Design review of an antibody Fv against a YlxR family protein

The chemical problem at this site is to cover a largely helical surface where acidic, basic and hydrophobic side chains lie close together. Covering a nonpolar group is generally favorable, whereas stripping water from a charge has a cost that a polar partner must repay. The target is a YlxR family protein from the Terrabacteria group.

Target sequence: MRNNKIPMRSCVGCREKKEKKDLLRIVRTPDMEIKIDPKGKAPGRGAYLCKKEECLHKAIKNKNLSRALEMELSDDLIVELNNQVLKHE

Starting Fv: VH: EVQLVQSGAEVKKPGSSVKVSCKASGYTFTTSDISWVRQAPGQGLEWMGEIDPSDGNAYYAQKFQGRVTITADESTSTAYMELSSLRSEDTAVYYCARNGYIMVKALYWGQGTLVTVSS VL: NFMLTQPHSVSESPGKTVTISCTRSSGKISNFYVQWYQQRPGSAPTTVIYRNNERLSGVPDRFSGSIDSSSNSASLTISGLKTEDEADYYCQSYQLSIRKAVFGGGTKLTVL

Structure prediction before any mutation:
Amino acid sequence: MRNNKIPMRSCVGCREKKEKKDLLRIVRTPDMEIKIDPKGKAPGRGAYLCKKEECLHKAIKNKNLSRALEMELSDDLIVELNNQVLKHE
Amino acid sequence: EVQLVQSGAEVKKPGSSVKVSCKASGYTFTTSDISWVRQAPGQGLEWMGEIDPSDGNAYYAQKFQGRVTITADESTSTAYMELSSLRSEDTAVYYCARNGYIMVKALYWGQGTLVTVSS
Amino acid sequence: NFMLTQPHSVSESPGKTVTISCTRSSGKISNFYVQWYQQRPGSAPTTVIYRNNERLSGVPDRFSGSIDSSSNSASLTISGLKTEDEADYYCQSYQLSIRKAVFGGGTKLTVL
């Protein structure tokens, strides 16, 4: 069964399920800070995003990311998210 | 094709208001913000503000705060800019423009609307 | 608050290359996208470059954009100049903290 159970998560932008390893994780830590978690290991409430500018745009504009993290996003975080997404395109 | 078609030229008296329309087509209206930019005769481009059509929130350049109102009607895919208390210095061509993705402002432009303010 | 400074005018002969600069007064230019617009007399602006160096569909590849972090500036480069390139050119960038777009003052390109 382990070979048939690839970890899958939904992108908060396009809402499609993708392999977790192909998604960027954003986390709200127990300290109530939001940060980007490229390695996927930070503790806290996570949200997942395709590494595509279109998906980031949808996630911000539709407030899907802030809703998933239950916290408003700062402009500095949005700039950093954009930079991370562009590095992978 | 993305198209932004603006209302026709207007001649206004000082102290009045003008409302310029911008009808969008060729894309899903709520997916991008609409910016408003003006250009006085012989002058450069001046950003006035923008609106997010998905929630109706508008953001204004400080110079125009209190005199400009930007709105959007999703049902007609139309954005509006209303400028009140007009002065002769408000004589300009007013443009709407569709923004792109994050941090890309004014990607596709309307044809412009000349507003002339004279006594 | 920041400004984008462009040369007031530039000129060059057909077939040559011209570069129009756009210098940001505060904040790192590399942190925010720069767009470039062409405006011919009596016409609306049209986008030629977005996201620093991407050409809009239909823009000839002789138009290019670049960023120079050391001078905190963006550049529009037009090679193989044609008389049809004679226009005003504007750069634009954004300040996220106040959700404000800023245009440069514009550069009149004359093709002699």

Every structure here, and every gain, loss or tie, is a computational estimate rather than a measurement. Numbering is sequential along each chain. Binder residues are labelled heavy or light, and the others belong to the target. Each variant is made from and compared with the baseline, the best design so far.

Heavy Y101H replaces a CDR-H3 tyrosine that rests against the target's Glu53, Glu54 and His57. The variant comes out behind in the prediction and is set aside. It yields no reliable model of the complex, so contacts cannot explain the loss.

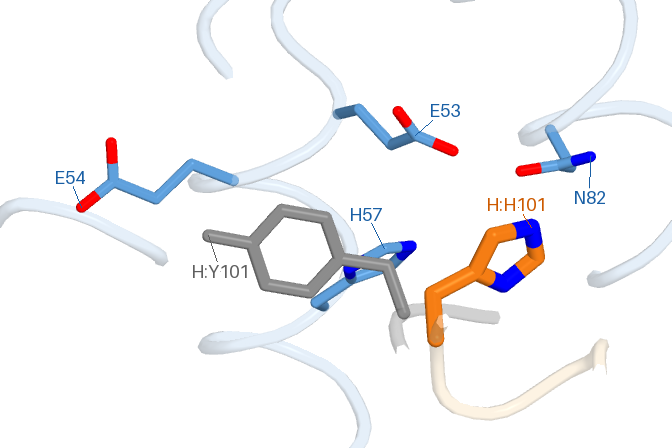
Heavy Y101H with target Glu53, Glu54, His57 and Asn82, showing the old side chain in gray, the new one in orange and the target in blue. Each close-up shows one of several predicted models, with close polar atoms joined by dashes; the description keeps to bonds found in a majority of the models.

Heavy Y101K puts lysine in place of the same ring beside Glu53, Glu54 and His57. The replacement is predicted to be about neutral, and tyrosine stays. Of the three neighbors, lysine keeps only Glu53, while light Leu96 picks up Ile60. A positive charge near two glutamates may make up for the lost ring contacts.

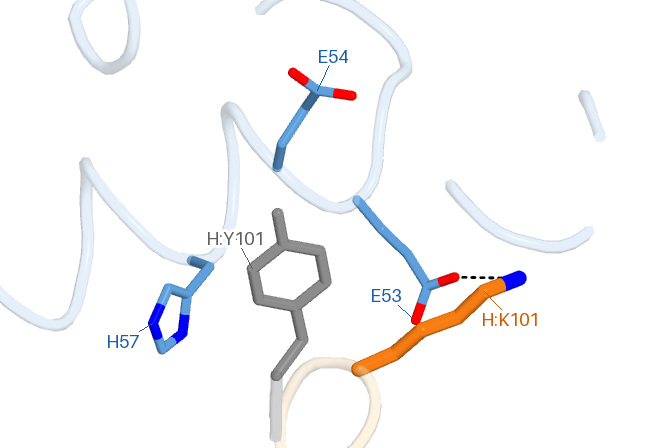
Heavy Y101K with target Glu53, Glu54 and His57.

Heavy S32Q + M103L changes a CDR-H1 serine that grazes Lys61 and a CDR-H3 methionine that just reaches Val79. Computed binding goes up, and the pair enters the baseline. Heavy Gln32 hydrogen-bonds to His57, and heavy Leu103 settles against Val79. Either the new bond or a closer hydrophobic fit could be responsible, since the replacements are not tested separately.

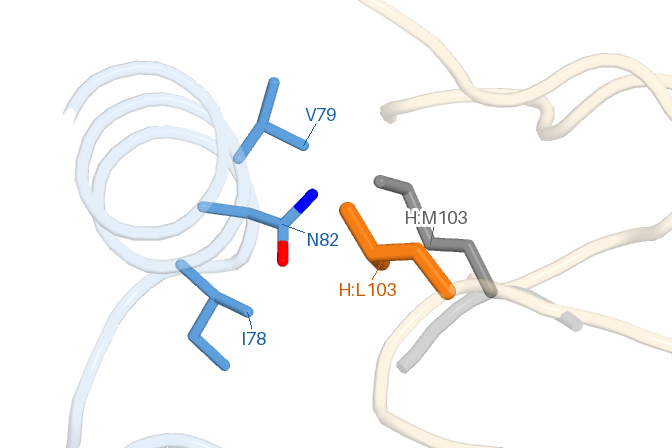
Heavy M103L with target Ile78, Val79 and Asn82.

Heavy Q32H + light F32N replaces the glutamine bonded to His57 and a CDR-L1 phenylalanine in marginal contact with Val79. The predicted effect is large and positive, and both replacements are carried forward. Heavy His32 has no persistent target contact, but light Asn32 hydrogen-bonds to Asp75, and heavy Ile102 gains packing against His57. A small amide plausibly suits the neighboring carboxylate better than a phenyl ring, though this variant alone cannot assign the credit.

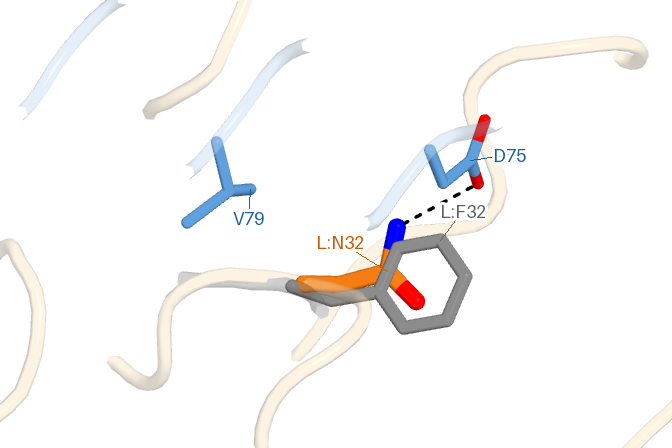
Light F32N with target Asp75 and Val79, the old binder superimposed on the new pose.

Light N31H + Y33A alters two CDR-L1 residues: the asparagine lies against Asp76, while the tyrosine contacts Val79 and Asn83 and hydrogen-bonds to Asn82 and Asn83. Computed binding goes down sharply, and the baseline stands. The histidine only brushes Val79, and the alanine makes no lasting contact. Light Asn32 and light Leu96 lose their bonds to Asp75, and Ile78 trades contact with heavy Leu103 for light Leu96. Removing the tyrosine's ring and hydroxyl is the likelier cause, but the histidine may contribute.

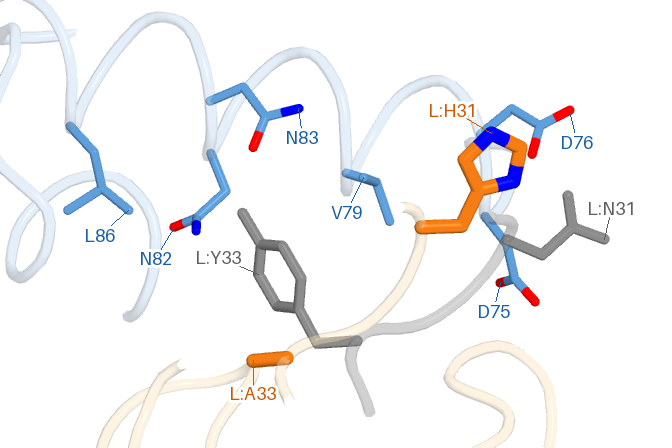
Light N31H + Y33A with target Asp75, Asp76, Val79, Asn82, Asn83 and Leu86.

Heavy Y101L places an aliphatic side chain where tyrosine meets Glu53, Glu54 and His57. It is predicted to be strongly deleterious and is dropped. Leucine touches the same three residues, but contacts shift elsewhere. Heavy Ile102 and light Leu96 gain packing, while heavy Leu103 loses Ile78, light Tyr33 loses Val79, and light Asn32 loses its bond to Asp75. Since lysine is tolerated, this acidic patch may prefer a long side chain with a hydrogen-bond donor at its tip.

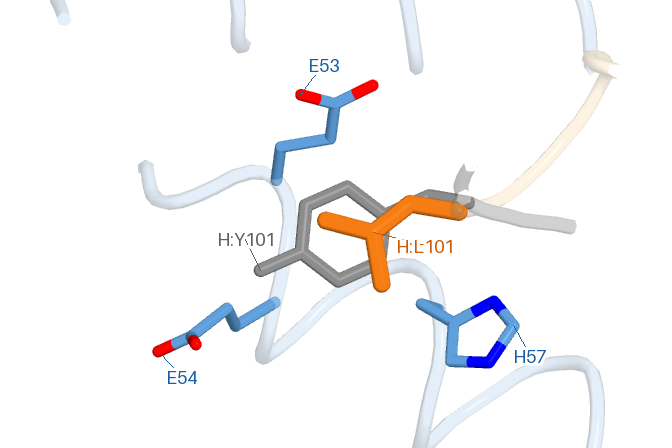
Heavy Y101L with target Glu53, Glu54 and His57.

Heavy N99D adds a negative charge at a CDR-H3 position that has no consistent contact with the target. This variant comes out ahead in the prediction and becomes the baseline. The aspartate has no steady partner on the target either, although light Leu96 now reaches Ile78. An indirect effect on loop shape or electrostatics is possible, but the contacts do not settle the cause.

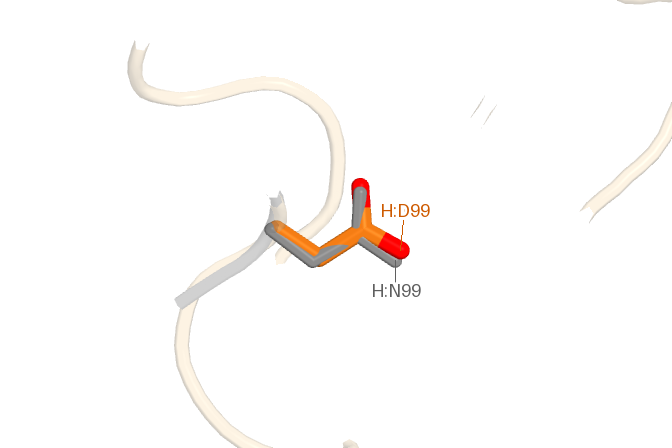
Heavy N99D, with no target residue near enough to be drawn.

Heavy Y101D + light N31Y exchanges the tyrosine over Glu53, Glu54 and His57 and the asparagine beside Asp76. The predicted effect is negative, so neither is kept. Light Tyr31 still touches Asp76, while heavy Asp101 touches His57 and brings its charge close to Glu53. Heavy Ile102 loses its backbone bond to His57, and heavy Leu103 loses Val79. Repulsion between carboxylates is a reasonable explanation, though the light-chain replacement could share the cost.

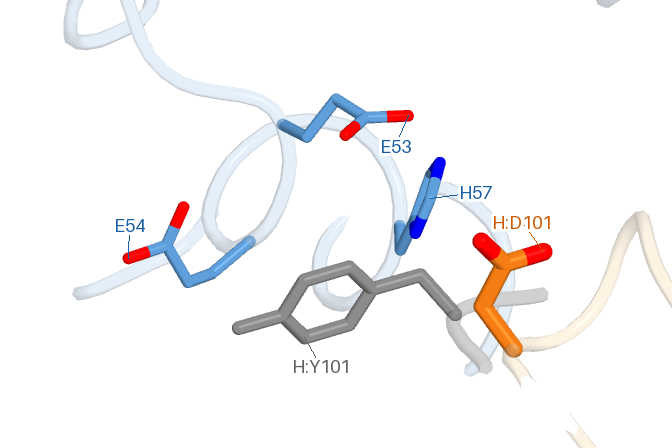
Heavy Y101D with target Glu53, Glu54 and His57.

Heavy D33K reverses the charge of a CDR-H1 aspartate that forms a salt bridge with Lys61. The variant falls far behind in the prediction, and aspartate remains. Its placement on the target is too uncertain to give contacts. Most likely, an attraction to Lys61 has become a repulsion.

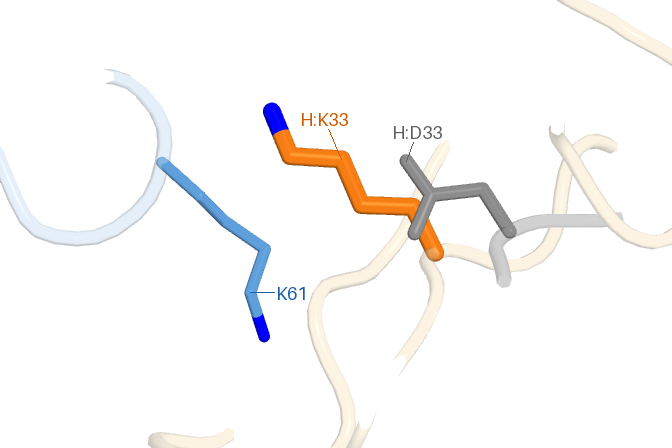
Heavy D33K with target Lys61.

Light L96E + S97R changes two CDR-L3 residues that make backbone hydrogen bonds to Asp75, the leucine also lying against Ile78. Computed binding goes down, and the pair is discarded. Both backbone bonds survive, light Glu96 touches Ile60 instead of Ile78, and light Arg97 forms a salt bridge with Glu72. That bridge may be too little to offset placing a carboxylate beside hydrophobic residues.

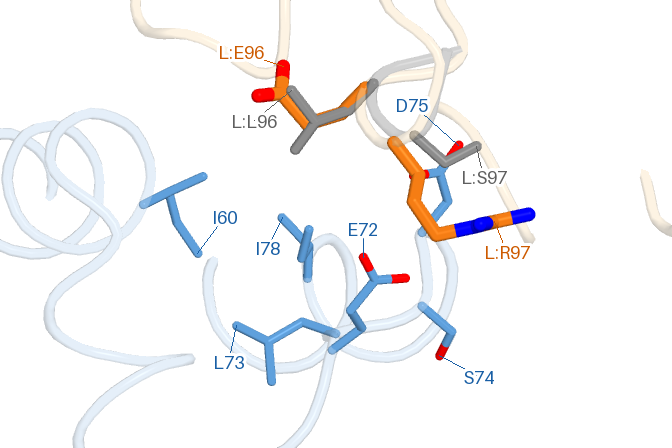
Light L96E + S97R with target Ile60, Glu72, Asp75 and Ile78 among the residues drawn.

Heavy I102F enlarges a CDR-H3 residue that contacts His57, Ile60 and Lys61 and makes a backbone bond to His57. The replacement is predicted to be deleterious, so isoleucine stays. Phenylalanine keeps His57, Ile60 and the bond, gives up Lys61, and adds Leu56 and Ile78. Its wider reach does not explain the loss, though the rigid ring may fit less comfortably than the branched chain.

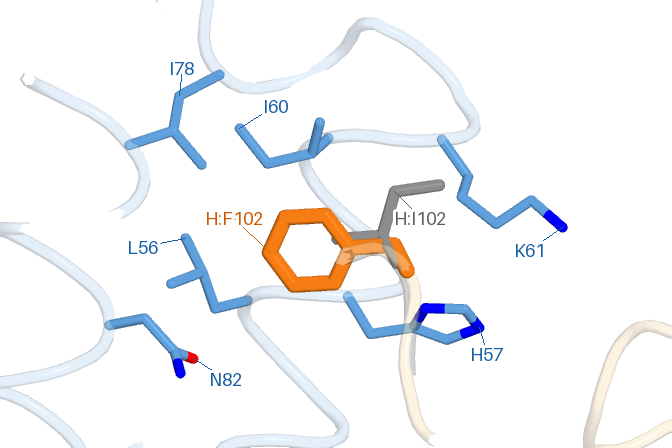
Heavy I102F with target Leu56, His57, Ile60, Lys61, Ile78 and Asn82.

Light N32Q adds one methylene to the amide side chain bonded to Asp75. The predicted effect is strongly negative, leaving the baseline unchanged. Glutamine merely skims Asp75 and Val79. Light Ser97 gains a bond to Asp75, but packing is lost between light Tyr33 and Asn83 and between light Leu96 and Ile78. With the functional group unchanged, side-chain length appears to be decisive.

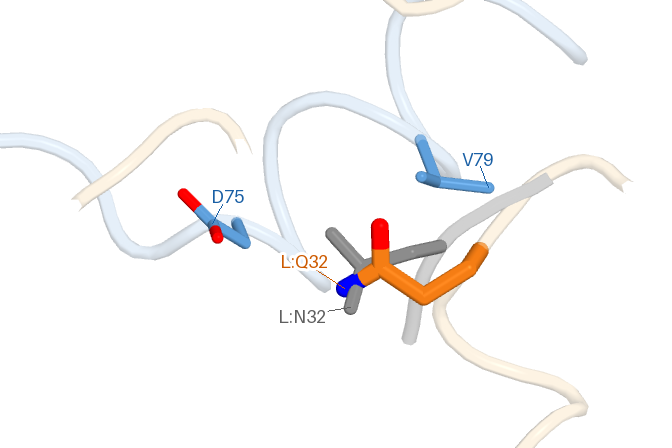
Light N32Q with target Asp75 and Val79.

Heavy L103E + light S97G replaces the leucine covering Ile78, Val79 and Asn82 and the serine with a backbone bond to Asp75. Computed binding drops steeply, and neither replacement is retained. Heavy Glu103 sits near the like-charged Asp75, and light Gly97 has no stable contact. Heavy Ile102 shifts from Ile60 and Lys61 to Leu56 and Asn82, while light Leu96 leaves Ile78. Repulsion, lost hydrophobic cover and a more flexible loop could all contribute.

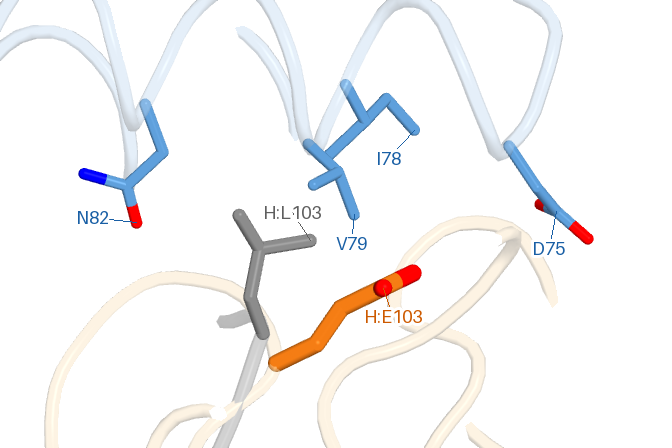
Heavy L103E with target Asp75, Ile78, Val79 and Asn82.

Light N32F restores the starting phenylalanine in place of the asparagine bonded to Asp75. It comes out far behind in the prediction, and asparagine is kept. The ring lies against Asp75 but cannot donate a hydrogen bond, and light Tyr33 and light Leu96 again lose packing with Asn83 and Ile78, respectively. This single reversal supports light F32N as a major source of the earlier paired gain.

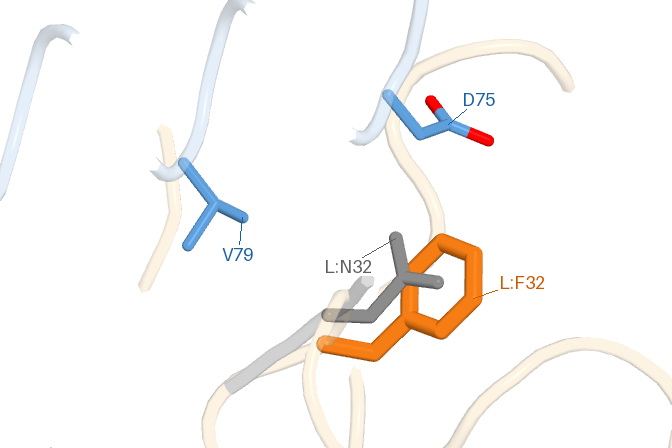
Light N32F with target Asp75 and Val79.

Light R51S shortens a CDR-L2 arginine that forms a salt bridge with Glu53 and leans on Leu86. The predicted effect is negative, and the baseline holds. Serine makes no regular contact, heavy Asp52 loses packing against Lys61, and light Leu96 loses Ile78. Both the charge and the reach of arginine probably matter.

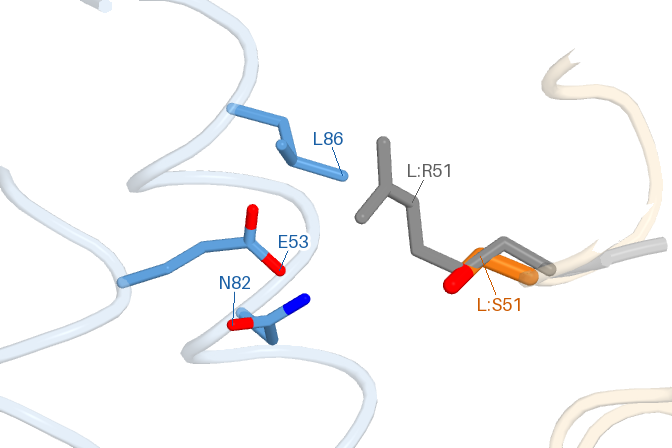
Light R51S with target Glu53, Asn82 and Leu86.

The best design of the series is the baseline established by heavy N99D. It differs from the start by heavy S32H + N99D + M103L and light F32N, comes out far ahead of it in the prediction, and has a confidently modelled interface.

Final Fv: VH: EVQLVQSGAEVKKPGSSVKVSCKASGYTFTTHDISWVRQAPGQGLEWMGEIDPSDGNAYYAQKFQGRVTITADESTSTAYMELSSLRSEDTAVYYCARDGYILVKALYWGQGTLVTVSS VL: NFMLTQPHSVSESPGKTVTISCTRSSGKISNNYVQWYQQRPGSAPTTVIYRNNERLSGVPDRFSGSIDSSSNSASLTISGLKTEDEADYYCQSYQLSIRKAVFGGGTKLTVL

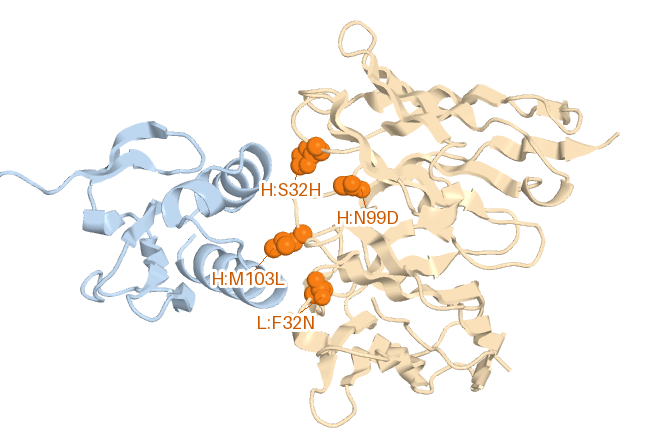
The whole final complex, with the target in pale blue, the binder in pale orange and side chains that differ from the start as orange spheres.

The predictions favor an aliphatic center surrounded by well-matched polar groups. Heavy Ile102, heavy Leu103 and light Leu96 together cover the target's Ile60, Ile78 and Val79. Around them, Asp75 takes a hydrogen bond from the short amide of light Asn32 and backbone bonds from light Leu96 and light Ser97, while light Tyr33 offers a ring and hydroxyl to Val79, Asn82 and Asn83. Opposite charges pair heavy Asp33 and heavy Asp52 with Lys61, and light Arg51 with Glu53. Heavy Tyr101 covers Glu53, Glu54 and His57, with lysine the only alternative tried that keeps pace. Heavy Asp99 is favored without a steady target contact.

The predictions argue against like charges facing Lys61, Glu53 or Asp75, although the evidence for the latter two comes from paired replacements. They also disfavor glutamine or phenylalanine at light position 32, histidine or leucine at heavy position 101, phenylalanine at heavy position 102, and trimming light Arg51 or, probably, light Tyr33. On this surface, added contacts improve computed binding less reliably than side chains of suitable length, shape and polarity.